# Fitting an antibody to a mixed aromatic and charged surface

A surface that places oily rings beside charged side chains poses two problems at once. The rings need close cover from water, while the charges need partners to replace the water they lose. Here that surface belongs to a DUF4898 domain-containing protein from Sulfurisphaera, and the binder is an antibody Fv. Every structure and outcome below is computed, with no binding measurements behind it.

Target sequence: MVNVESIESSITELLKLYDCKDCHIVNFILIKDIYRFFKFVFDNESTKFIVILPSSNRELEKIIKDIGKNKVRVFYSIDLKENSFIICFCNK

Starting antibody: VH: QVQLQQSGAELVRPGTSVKMSCKAAGYTFTEYEIGWIKQRPGHGLEWIGDIDPDDDKTNYNEKFKVKATLTADTSSVTAYMQLSSLTSEDSAIYYCTRFQVGYFGYWGQGTLVTVSA VL: DIVMTQSPSSLAMSVGQKVTLSCKSSQSLVGSNFTGNYLAWYQQKPGQSPKMLVYFASRRVSGVPDRFIGSGSGTDFTLTISSVQAEDLADYFCQQGVQYPLTFGAGTKLELK

Predicted structure:
Amino acid sequence: MVNVESIESSITELLKLYDCKDCHIVNFILIKDIYRFFKFVFDNESTKFIVILPSSNRELEKIIKDIGKNKVRVFYSIDLKENSFIICFCNK
Amino acid sequence: QVQLQQSGAELVRPGTSVKMSCKAAGYTFTEYEIGWIKQRPGHGLEWIGDIDPDDDKTNYNEKFKVKATLTADTSSVTAYMQLSSLTSEDSAIYYCTRFQVGYFGYWGQGTLVTVSA
Amino acid sequence: DIVMTQSPSSLAMSVGQKVTLSCKSSQSLVGSNFTGNYLAWYQQKPGQSPKMLVYFASRRVSGVPDRFIGSGSGTDFTLTISSVQAEDLADYFCQQGVQYPLTFGAGTKLELK
């Protein structure tokens, strides 16, 4: 279980707005692992998603949006470590 | 439909080597890693390692790093595992799996290896 | 290495009964270097290869019946089968995907009573 209360209040409000539940922090080493992770999850789920990336690492948004298209929204947080992201499963 | 077809059972002697195959179908082979899992009665399931067919990068469980060698051939859409210096402890069912960042979503039917004197 | 401990080792049930399988990790699967509830459940019927039922502790794989309910976080995880069917008689394994080496529990055998 991810404690989203340690994240900026603006992010918490967005999670409420999109009715997002079941959030996970994922750490990664390689860009190829990120692609395969998102392909697996987006292919397996019919829900919408919010992905929160670290503000220090803005390179991944295009990859994530190319895979997820209209299923995913991407936001940024200064509180996340450079090699991690949060993924949430959303009703909206 | 994703399928992983493994080579047939092997009956081999101690001290020899065996090489088994895992032919993939129903997806783009280079998009997913192939993982290998050992199953023995009483020892459960053990992760041996995985291989990325796109660049041949491997990760090995340290326990199997000397025992197992993983390779992939994109032209034949097949992954391979070779086990060397076989002992009775290597007698097991070996599965190949389509591996994606810590999970094993699709499994082959298994290759039984029996090491007998 | 993260040790995954399953209980009970075996369980006998009648069709229609609710069953709860336990899986405990020796380290938290949340808040480590590779965090999240990176826990999967697998079903293995006799003579067959394992089949993934659940990932992220609670997300059912597409096509898995909704009687299979994964839950838990941190170190304590459960798989509940709300109304056991004859085809659910199998071995069940949990597996952590948080860090190498990837490790499995020893399994729980679900038998017909």
């Amino acid at each position: 279980m991810v404690n989203v209360e340690s994240i900026e209040s603006s992010i918490t409000e967005l999670l409420k707005l999109y009715d997002c539940k079941d959030c996970h922090i994922v750490n990664f080493i390689l860009i190829k692992d990120i692609y395969r992770f998102f392909k697996f999850v987006f292919d397996n789920e019919s829900t919408k998603f919010i992905v929160i990336l670290p503000s220090s690492n803005r390179e991944l948004e295009k990859i994530i949006k190319d895979i997820g298209k209209n299923k995913v929204r991407v936001f940024y947080s200064i509180d996340l470590k450079e090699n991690s992201f949060i993924i949430c499963f959303c009703n909206k | 439909q994703v399928q992983l077809q493994q080579s047939g059972a092997e009956l081999v002697r101690p001290g020899t080597s065996v090489k088994m195959s895992c032919k993939a179908a129903g997806y783009t082979f280079t998009e997913y890693e192939i993982g290998w899992i050992k199953q023995r009665p009483g020892h459960g399931l053990e992760w041996i390692g995985d291989i990325d067919p796109d660049d041949d990068k491997t990760n090995y469980n340290e326990k199997f790093k000397v025992k197992a060698t993983l390779t992939a051939d994109t032209s034949s859409v097949t992954a391979y595992m070779q086990l060397s210096s076989l002992t009775s402890e290597d007698s097991a069912i070996y599965y190949c799996t389509r591996f994606q960042v810590g999970y094993f979503g699709y499994w082959g039917q298994g290759t039984l290896v029996t090491v007998s004197a | 290495d993260i040790v995954m401990t399953q209980s009970p080792s075996s369980l006998a049930m009648s069709v229609g009964q609710k069953v709860t399988l336990s899986c405990k990790s020796s380290q938290s699967l949340v808040g480590s270097n590779f965090t999240g509830n990176y826990l999967a459940w697998y079903q293995q019927k006799p003579g067959q290869s394992p089949k993934m039922l659940v990932y992220f502790a609670s997300r059912r794989v597409s096509g898995v019946p909704d009687r299979f309910i994964g839950s838990g976080s941190g170190t304590d995880f459960t798989l509940t089968i709300s109304s056991v069917q004859a085809e659910d008689l199998a071995d069940y394994f949990c597996q952590q995907g948080v860090q190498y080496p990837l490790t499995f529990g020893a399994g729980t055998k679900l038998e017909l009573k």

Numbering runs sequentially along each chain. Antibody residues are marked heavy-chain or light-chain, and CDRs are their binding loops. At the start, the heavy chain meets the target's helical Arg36, Phe37 and Phe40, while the light chain spans those rings, nearby strands and Asn44. Each variant is compared with the parent, the best design up to that point.

## Light-chain Asn33→Ser

Q: What does a smaller polar residue do in CDR-L1?

A: It is predicted to destabilize the complex, and no reliable binding geometry emerges. Light-chain Asn33 has no persistent target contact, so the contacts leave this unexplained. The parent stays.

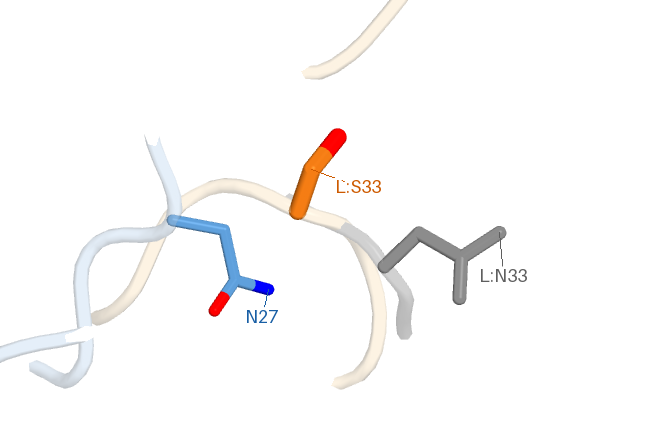
Light-chain Asn33→Ser overlaid on the parent's pose near target Asn27, with the old side chain gray, the new one orange and the target blue. These views use one predicted model apiece and draw its polar contacts as dashes; only those that persist from model to model count as bonds in the text.

## Heavy-chain Val101→Tyr

Q: How does an aromatic ring fare here in CDR-H3?

A: The replacement is predicted to be damaging and is dropped. Heavy-chain Val101 rests against target Phe37, whereas the tyrosine variant cannot be placed with confidence. The larger ring may crowd the helix.

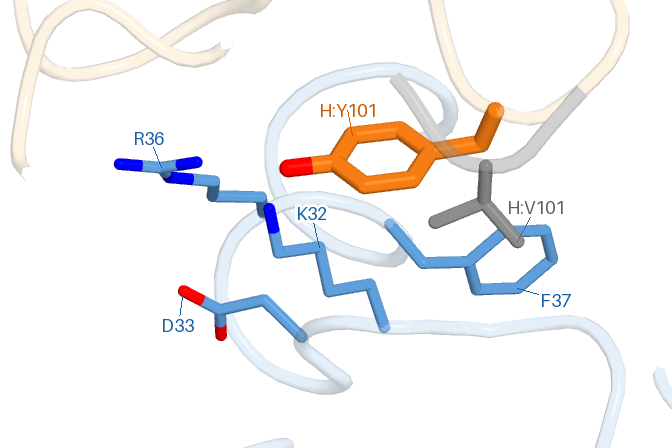
Heavy-chain Val101→Tyr with target Asp33, Arg36 and Phe37.

## Heavy-chain Tyr103→Lys and light-chain Phe34→Trp/Gly36→Leu

Q: What comes of adding charge to CDR-H3 and bulk to CDR-L1?

A: The set is predicted to destabilize the complex severely, leaving its geometry uncertain and the parent in place. Heavy-chain Tyr103 lies against target Phe40, an unlikely partner for lysine's charged tip. Light-chain Phe34 has no lasting contact, and light-chain Gly36 grazes target His24 and Ile25, where leucine might not fit.

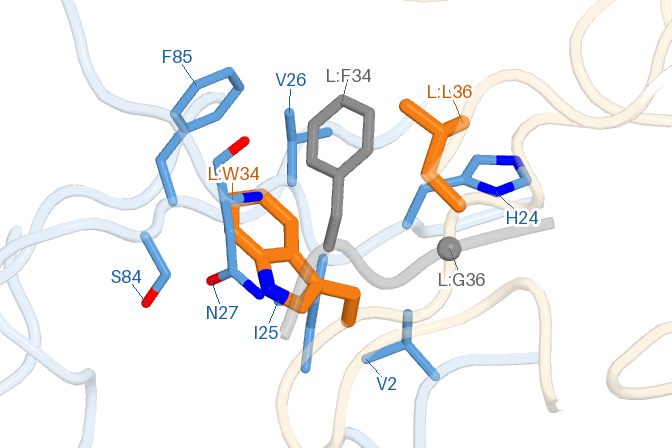
Light-chain Phe34→Trp/Gly36→Leu overlaid on the parent's pose near target His24, Ile25 and Asn27.

## Heavy-chain Asp54→Phe/Val101→Thr and light-chain Arg59→Gly

Q: What if CDR-H2 and CDR-L2 each lose a charge while CDR-H3 gains a hydroxyl?

A: This is predicted to be very damaging, yields no dependable pose and is discarded. Light-chain Arg59 forms salt bridges with target Asp22 and Glu45 and leans on target Phe89, which glycine cannot do. Heavy-chain Asp54 only brushes target Arg36, while threonine makes the neighbor of target Phe37 more polar. The blame cannot be divided.

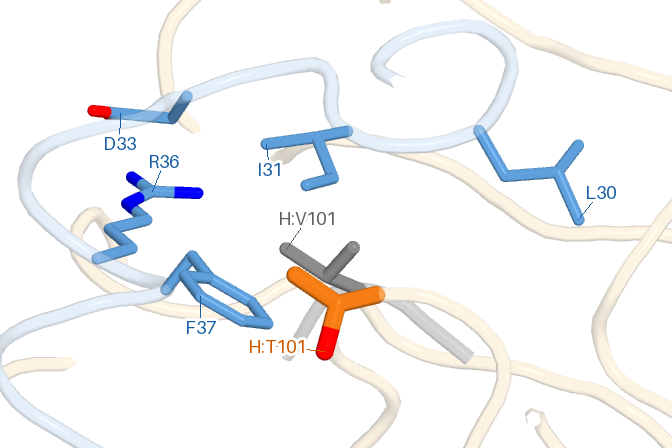
Heavy-chain Val101→Thr with target Asp33, Arg36 and Phe37.

## Light-chain Ser62→Arg

Q: How does a long, basic side chain behave in CDR-L2?

A: It is predicted to stabilize the complex, and this variant becomes the parent. Light-chain Ser62 makes a backbone hydrogen bond to target Asn44. Arginine keeps it, lies along that residue and also hydrogen-bonds to the backbone of target Asp43. Its reach and hydrogen-bond donors probably suit the end of this helix.

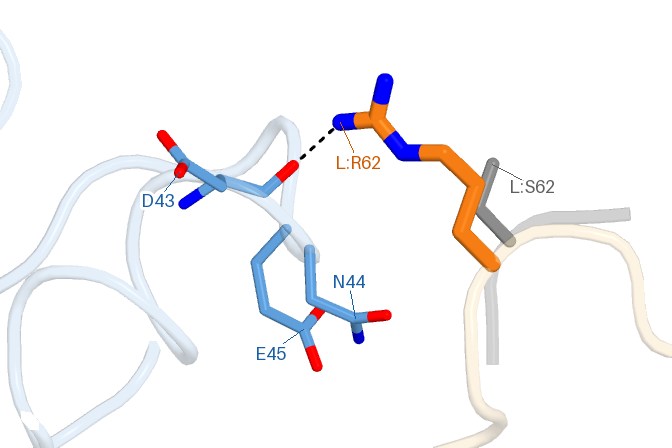
Light-chain Ser62→Arg with target Asp43, Asn44 and Glu45.

## Heavy-chain Asp52→Thr/Val101→Ala and light-chain Val61→Phe

Q: What follows from a neutral CDR-H2 residue, a smaller CDR-H3 residue and a new CDR-L2 ring?

A: The trio is predicted to be highly damaging, with no trustworthy pose, so the parent remains. Heavy-chain Asp52 pairs with target Lys32 and Arg36, salt bridges that threonine cannot form. Alanine offers target Phe37 less surface, and light-chain Val61 has only a glancing contact with target Asn44. Lost charge pairing is one plausible cause.

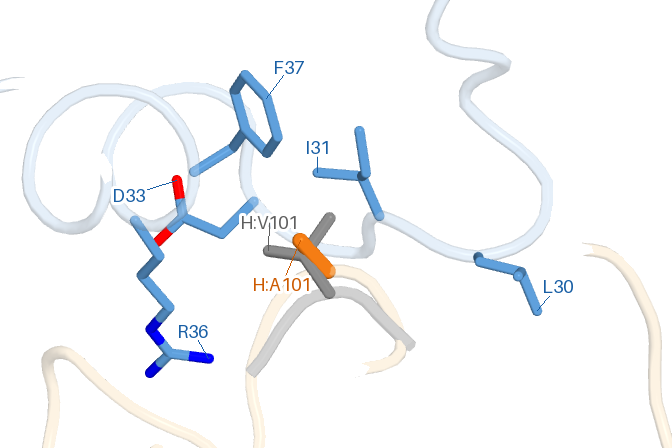
Heavy-chain Val101→Ala with target Asp33, Arg36 and Phe37.

## Heavy-chain Val101→Pro and light-chain Phe34→Ile/Arg62→Ser

Q: How do proline, isoleucine and a restored serine combine?

A: They are predicted to destabilize the complex and are not kept. Heavy-chain Pro101 meets target Asp33 instead of Phe37. Light-chain Phe34, which in this parent touches target Ile25 and Ile86, gives way to an isoleucine that just skims target Asn27. Serine retains only the backbone bond to target Asn44, and heavy-chain Tyr32 loses contact with target Arg36.

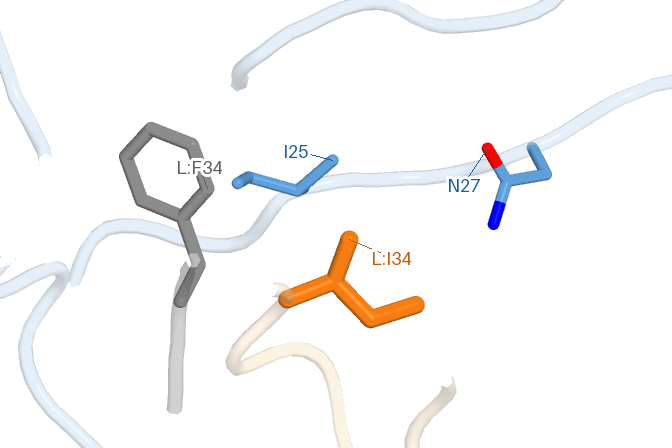
Light-chain Phe34→Ile near target Ile25 and Asn27, with the parent overlaid on the new pose.

## Light-chain Arg60→Lys

Q: Does it matter which basic residue occupies this CDR-L2 position?

A: The exchange is predicted to be tolerated, without a gain, so arginine stays. Both residues bond to target Asn44 through their backbone, which likely explains the indifference.

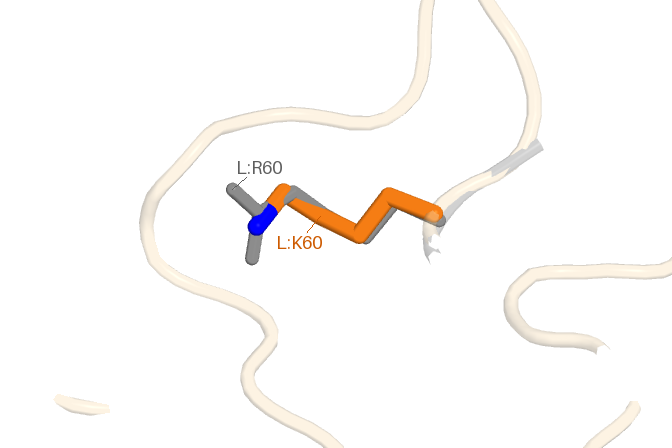
Light-chain Arg60→Lys, with no target residue close enough to draw.

## Light-chain Phe56→Tyr

Q: What difference does one hydroxyl make in CDR-L2?

A: It is predicted to destabilize the complex sharply, leaving no credible pose, and is rejected. Light-chain Phe56 nestles among target His24, Val26, Phe37, Ile87 and Phe89. This largely nonpolar pocket may offer a hydroxyl neither room nor a partner.

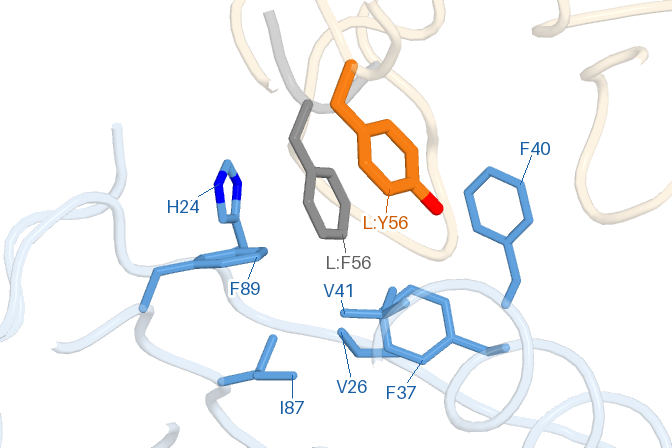
Light-chain Phe56→Tyr with target His24, Val26, Phe37, Ile87 and Phe89.

## Light-chain Phe34→Trp/Asn37→His/Arg59→Asp

Q: What do two bulkier CDR-L1 residues and a CDR-L2 charge reversal bring?

A: They are predicted to be severely damaging, the pose is unresolved, and the parent stands. Aspartate replaces the partner of target Asp22 and Glu45 with a like charge, probably repelling them. The other replacements could disturb contacts with target Ile25 and Ile86, and light-chain Asn37's backbone bond to target His24.

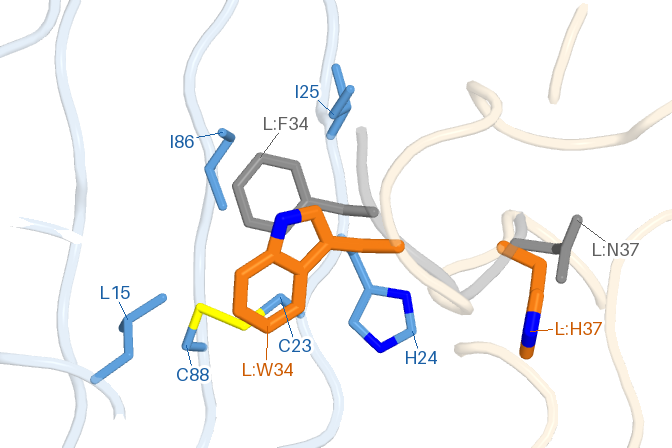
Light-chain Phe34→Trp/Asn37→His overlaid on the parent's pose near target His24, Ile25 and Ile86.

## Heavy-chain Thr30→Leu

Q: How does CDR-H1 respond to a hydrophobic residue?

A: Leucine is predicted to be neutral and is not adopted. The hydrogen bond to target Arg36 comes from the antibody backbone and survives the replacement.

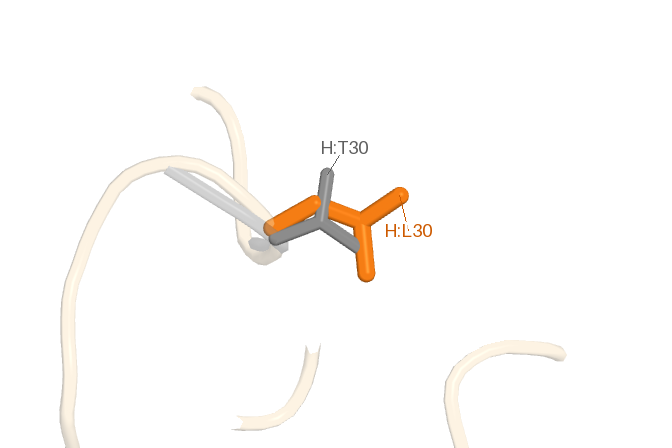
Heavy-chain Thr30→Leu with the parent overlaid on the new pose and no target residue close enough to draw.

## Heavy-chain Asp52→Lys and light-chain Ser58→Gly/Arg59→Gln

Q: What happens when CDR-H2 flips a charge and CDR-L2 loses a hydroxyl and a charge?

A: The variant is predicted to destabilize the complex greatly and, with no convincing pose, is set aside. Lysine would face the like charges of target Lys32 and Arg36. Glycine lacks the serine hydroxyl for bonding to target Asp22, and glutamine cannot form salt bridges with target Asp22 and Glu45.

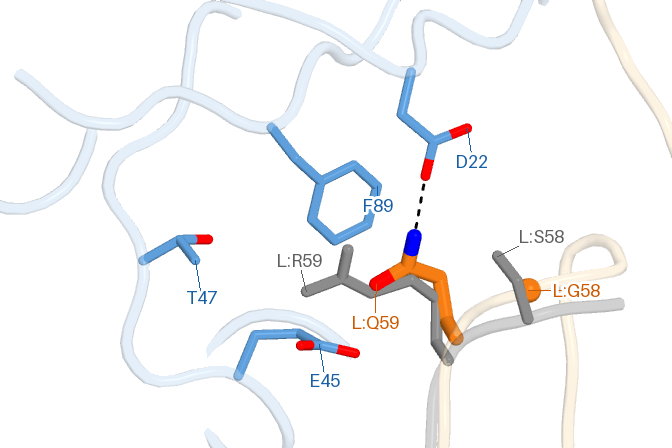
Light-chain Ser58→Gly/Arg59→Gln with target Asp22, Glu45 and Phe89.

## Heavy-chain Tyr103→Leu and light-chain Arg60→Gln/Arg62→Ile

Q: What results from an aliphatic CDR-H3 residue and two fewer CDR-L2 arginines?

A: The combination is predicted to be damaging and goes no further. Leucine reaches target Phe40, which heavy-chain Tyr103 no longer steadily touches in this parent. However, both light-chain positions lose their hydrogen bonds around target Asn44. The antibody also shifts, giving up contacts with target Ile25 and Val26.

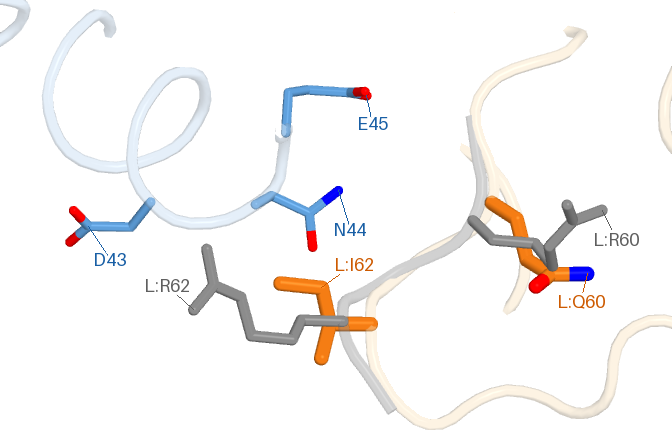
Light-chain Arg60→Gln/Arg62→Ile with target Asp43, Asn44 and Glu45.

## Heavy-chain Tyr103→Trp and light-chain Tyr38→Phe/Phe56→Leu

Q: What does reshaping aromatic positions in CDR-H3, CDR-L1 and CDR-L2 do?

A: It is predicted to stabilize the complex substantially, giving a new parent. Heavy-chain Trp103 spans target Phe37 and Phe40, where tyrosine has no steady contact. Light-chain Phe38 keeps target Val26 and adds Phe37, while light-chain Leu56 retains only target Phe37 from the old pocket.

Elsewhere, heavy-chain Val101 gains a contact with target Arg36 as heavy-chain Tyr32 loses one, and light-chain Arg62 adds a bond to the backbone of target Asn44. Shared nonpolar cover of target Phe37 may explain the gain, though no replacement is isolated.

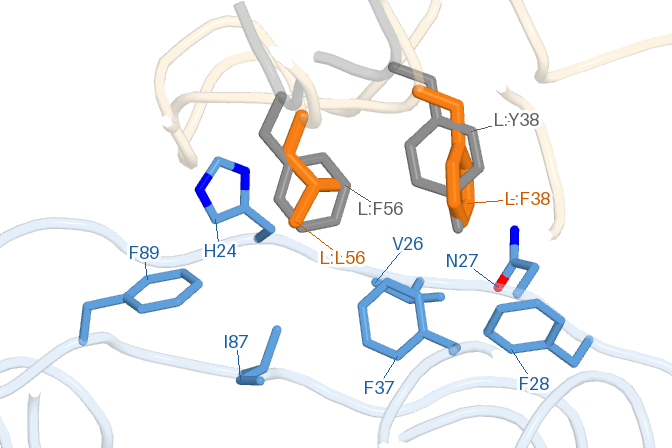
Light-chain Tyr38→Phe/Phe56→Leu with target Val26, Phe37 and Phe89.

## Light-chain Phe34→Tyr/Thr35→Ser/Ser58→Asn

Q: How do three modest replacements in CDR-L1 and CDR-L2 play out?

A: Together they are predicted to be advantageous and are carried forward. Light-chain positions 34 and 35, without stable contacts in this parent, now both bond to target Asn27 through their backbones, suggesting that the loop settles differently. Light-chain Asn58 keeps the hydrogen bond to target Asp22 and adds target His24.

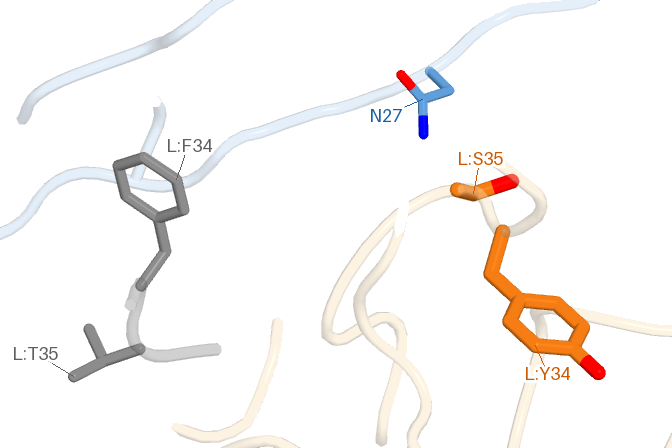
Light-chain Phe34→Tyr/Thr35→Ser near target Asn27, with the parent overlaid on the new pose.

## Heavy-chain Trp103→Tyr and light-chain Phe38→Tyr/Asn58→Ser

Q: What if these three positions return to their starting residues?

A: The reversal is predicted to destabilize the complex, so the parent is retained. Heavy-chain Tyr103 holds neither target Phe37 nor Phe40, light-chain Tyr38 trades target Val26 for Phe28, and serine loses target His24. Light-chain Tyr34 gains target Ile29, but the bonds to target Asn27 disappear, as does a salt bridge between heavy-chain Glu33 and target Arg36.

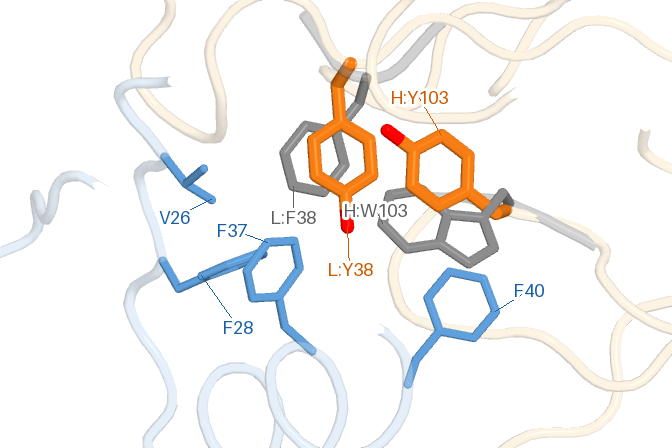
Heavy-chain Trp103→Tyr and light-chain Phe38→Tyr with target Val26, Phe28, Phe37 and Phe40.

## Heavy-chain Trp103→Ile and light-chain Ser35→Leu/Arg62→Thr

Q: How do branched side chains perform in CDR-H3, CDR-L1 and CDR-L2?

A: They are predicted to be damaging and are left behind. Isoleucine touches target Phe40 but misses Phe37. Leucine preserves the backbone bond to target Asn27 and adds target Phe28, while threonine bonds to target Asn44 without reaching Asp43. Heavy-chain Glu33 also loses target Arg36, and light-chain Arg60 loses target Asn44.

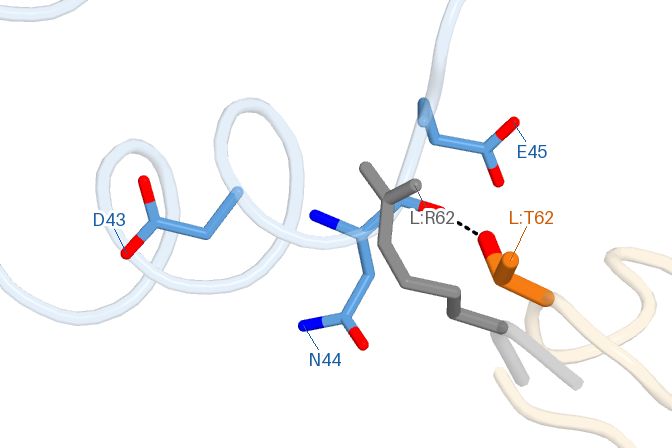
Light-chain Arg62→Thr with target Asp43, Asn44 and Glu45.

## What this target wants

The best design carries heavy-chain Tyr103→Trp and light-chain Phe34→Tyr/Thr35→Ser/Tyr38→Phe/Phe56→Leu/Ser58→Asn/Ser62→Arg. It is predicted to be far more favorable than the start, with a confidently modelled interface.

Final sequence: VH: QVQLQQSGAELVRPGTSVKMSCKAAGYTFTEYEIGWIKQRPGHGLEWIGDIDPDDDKTNYNEKFKVKATLTADTSSVTAYMQLSSLTSEDSAIYYCTRFQVGWFGYWGQGTLVTVSA VL: DIVMTQSPSSLAMSVGQKVTLSCKSSQSLVGSNYSGNFLAWYQQKPGQSPKMLVYLANRRVRGVPDRFIGSGSGTDFTLTISSVQAEDLADYFCQQGVQYPLTFGAGTKLELK

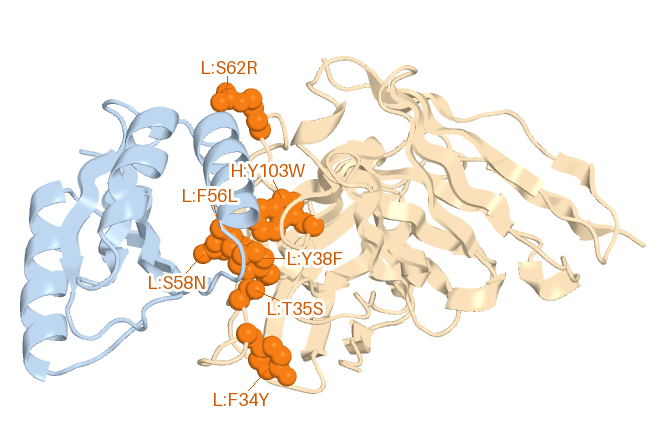
The final complex, with the target pale blue, the antibody pale orange and side chains that differ from the start as orange spheres.

The predictions favor nonpolar cover for target Phe37 and Phe40, supplied by heavy-chain Trp103 and light-chain Phe38, Met52 and Leu56, along with the ring of light-chain Tyr55. Around this core they favor complementary charges: heavy-chain Glu33, Asp52, Asp54 and Asp55 facing target Lys32 and Arg36, and light-chain Arg59 facing target Asp22 and Glu45. At the rim, light-chain Arg62 reaches the backbone of target Asp43 and Asn44, light-chain Asn58 bonds to target Asp22 and His24, and the CDR-L1 backbone meets target Asn27.

They disfavor tyrosine at light-chain 56 or heavy-chain 101, and serine at light-chain 33. Removing or reversing the charge at heavy-chain 52 or light-chain 59 also looks costly, although that evidence comes only from combined replacements.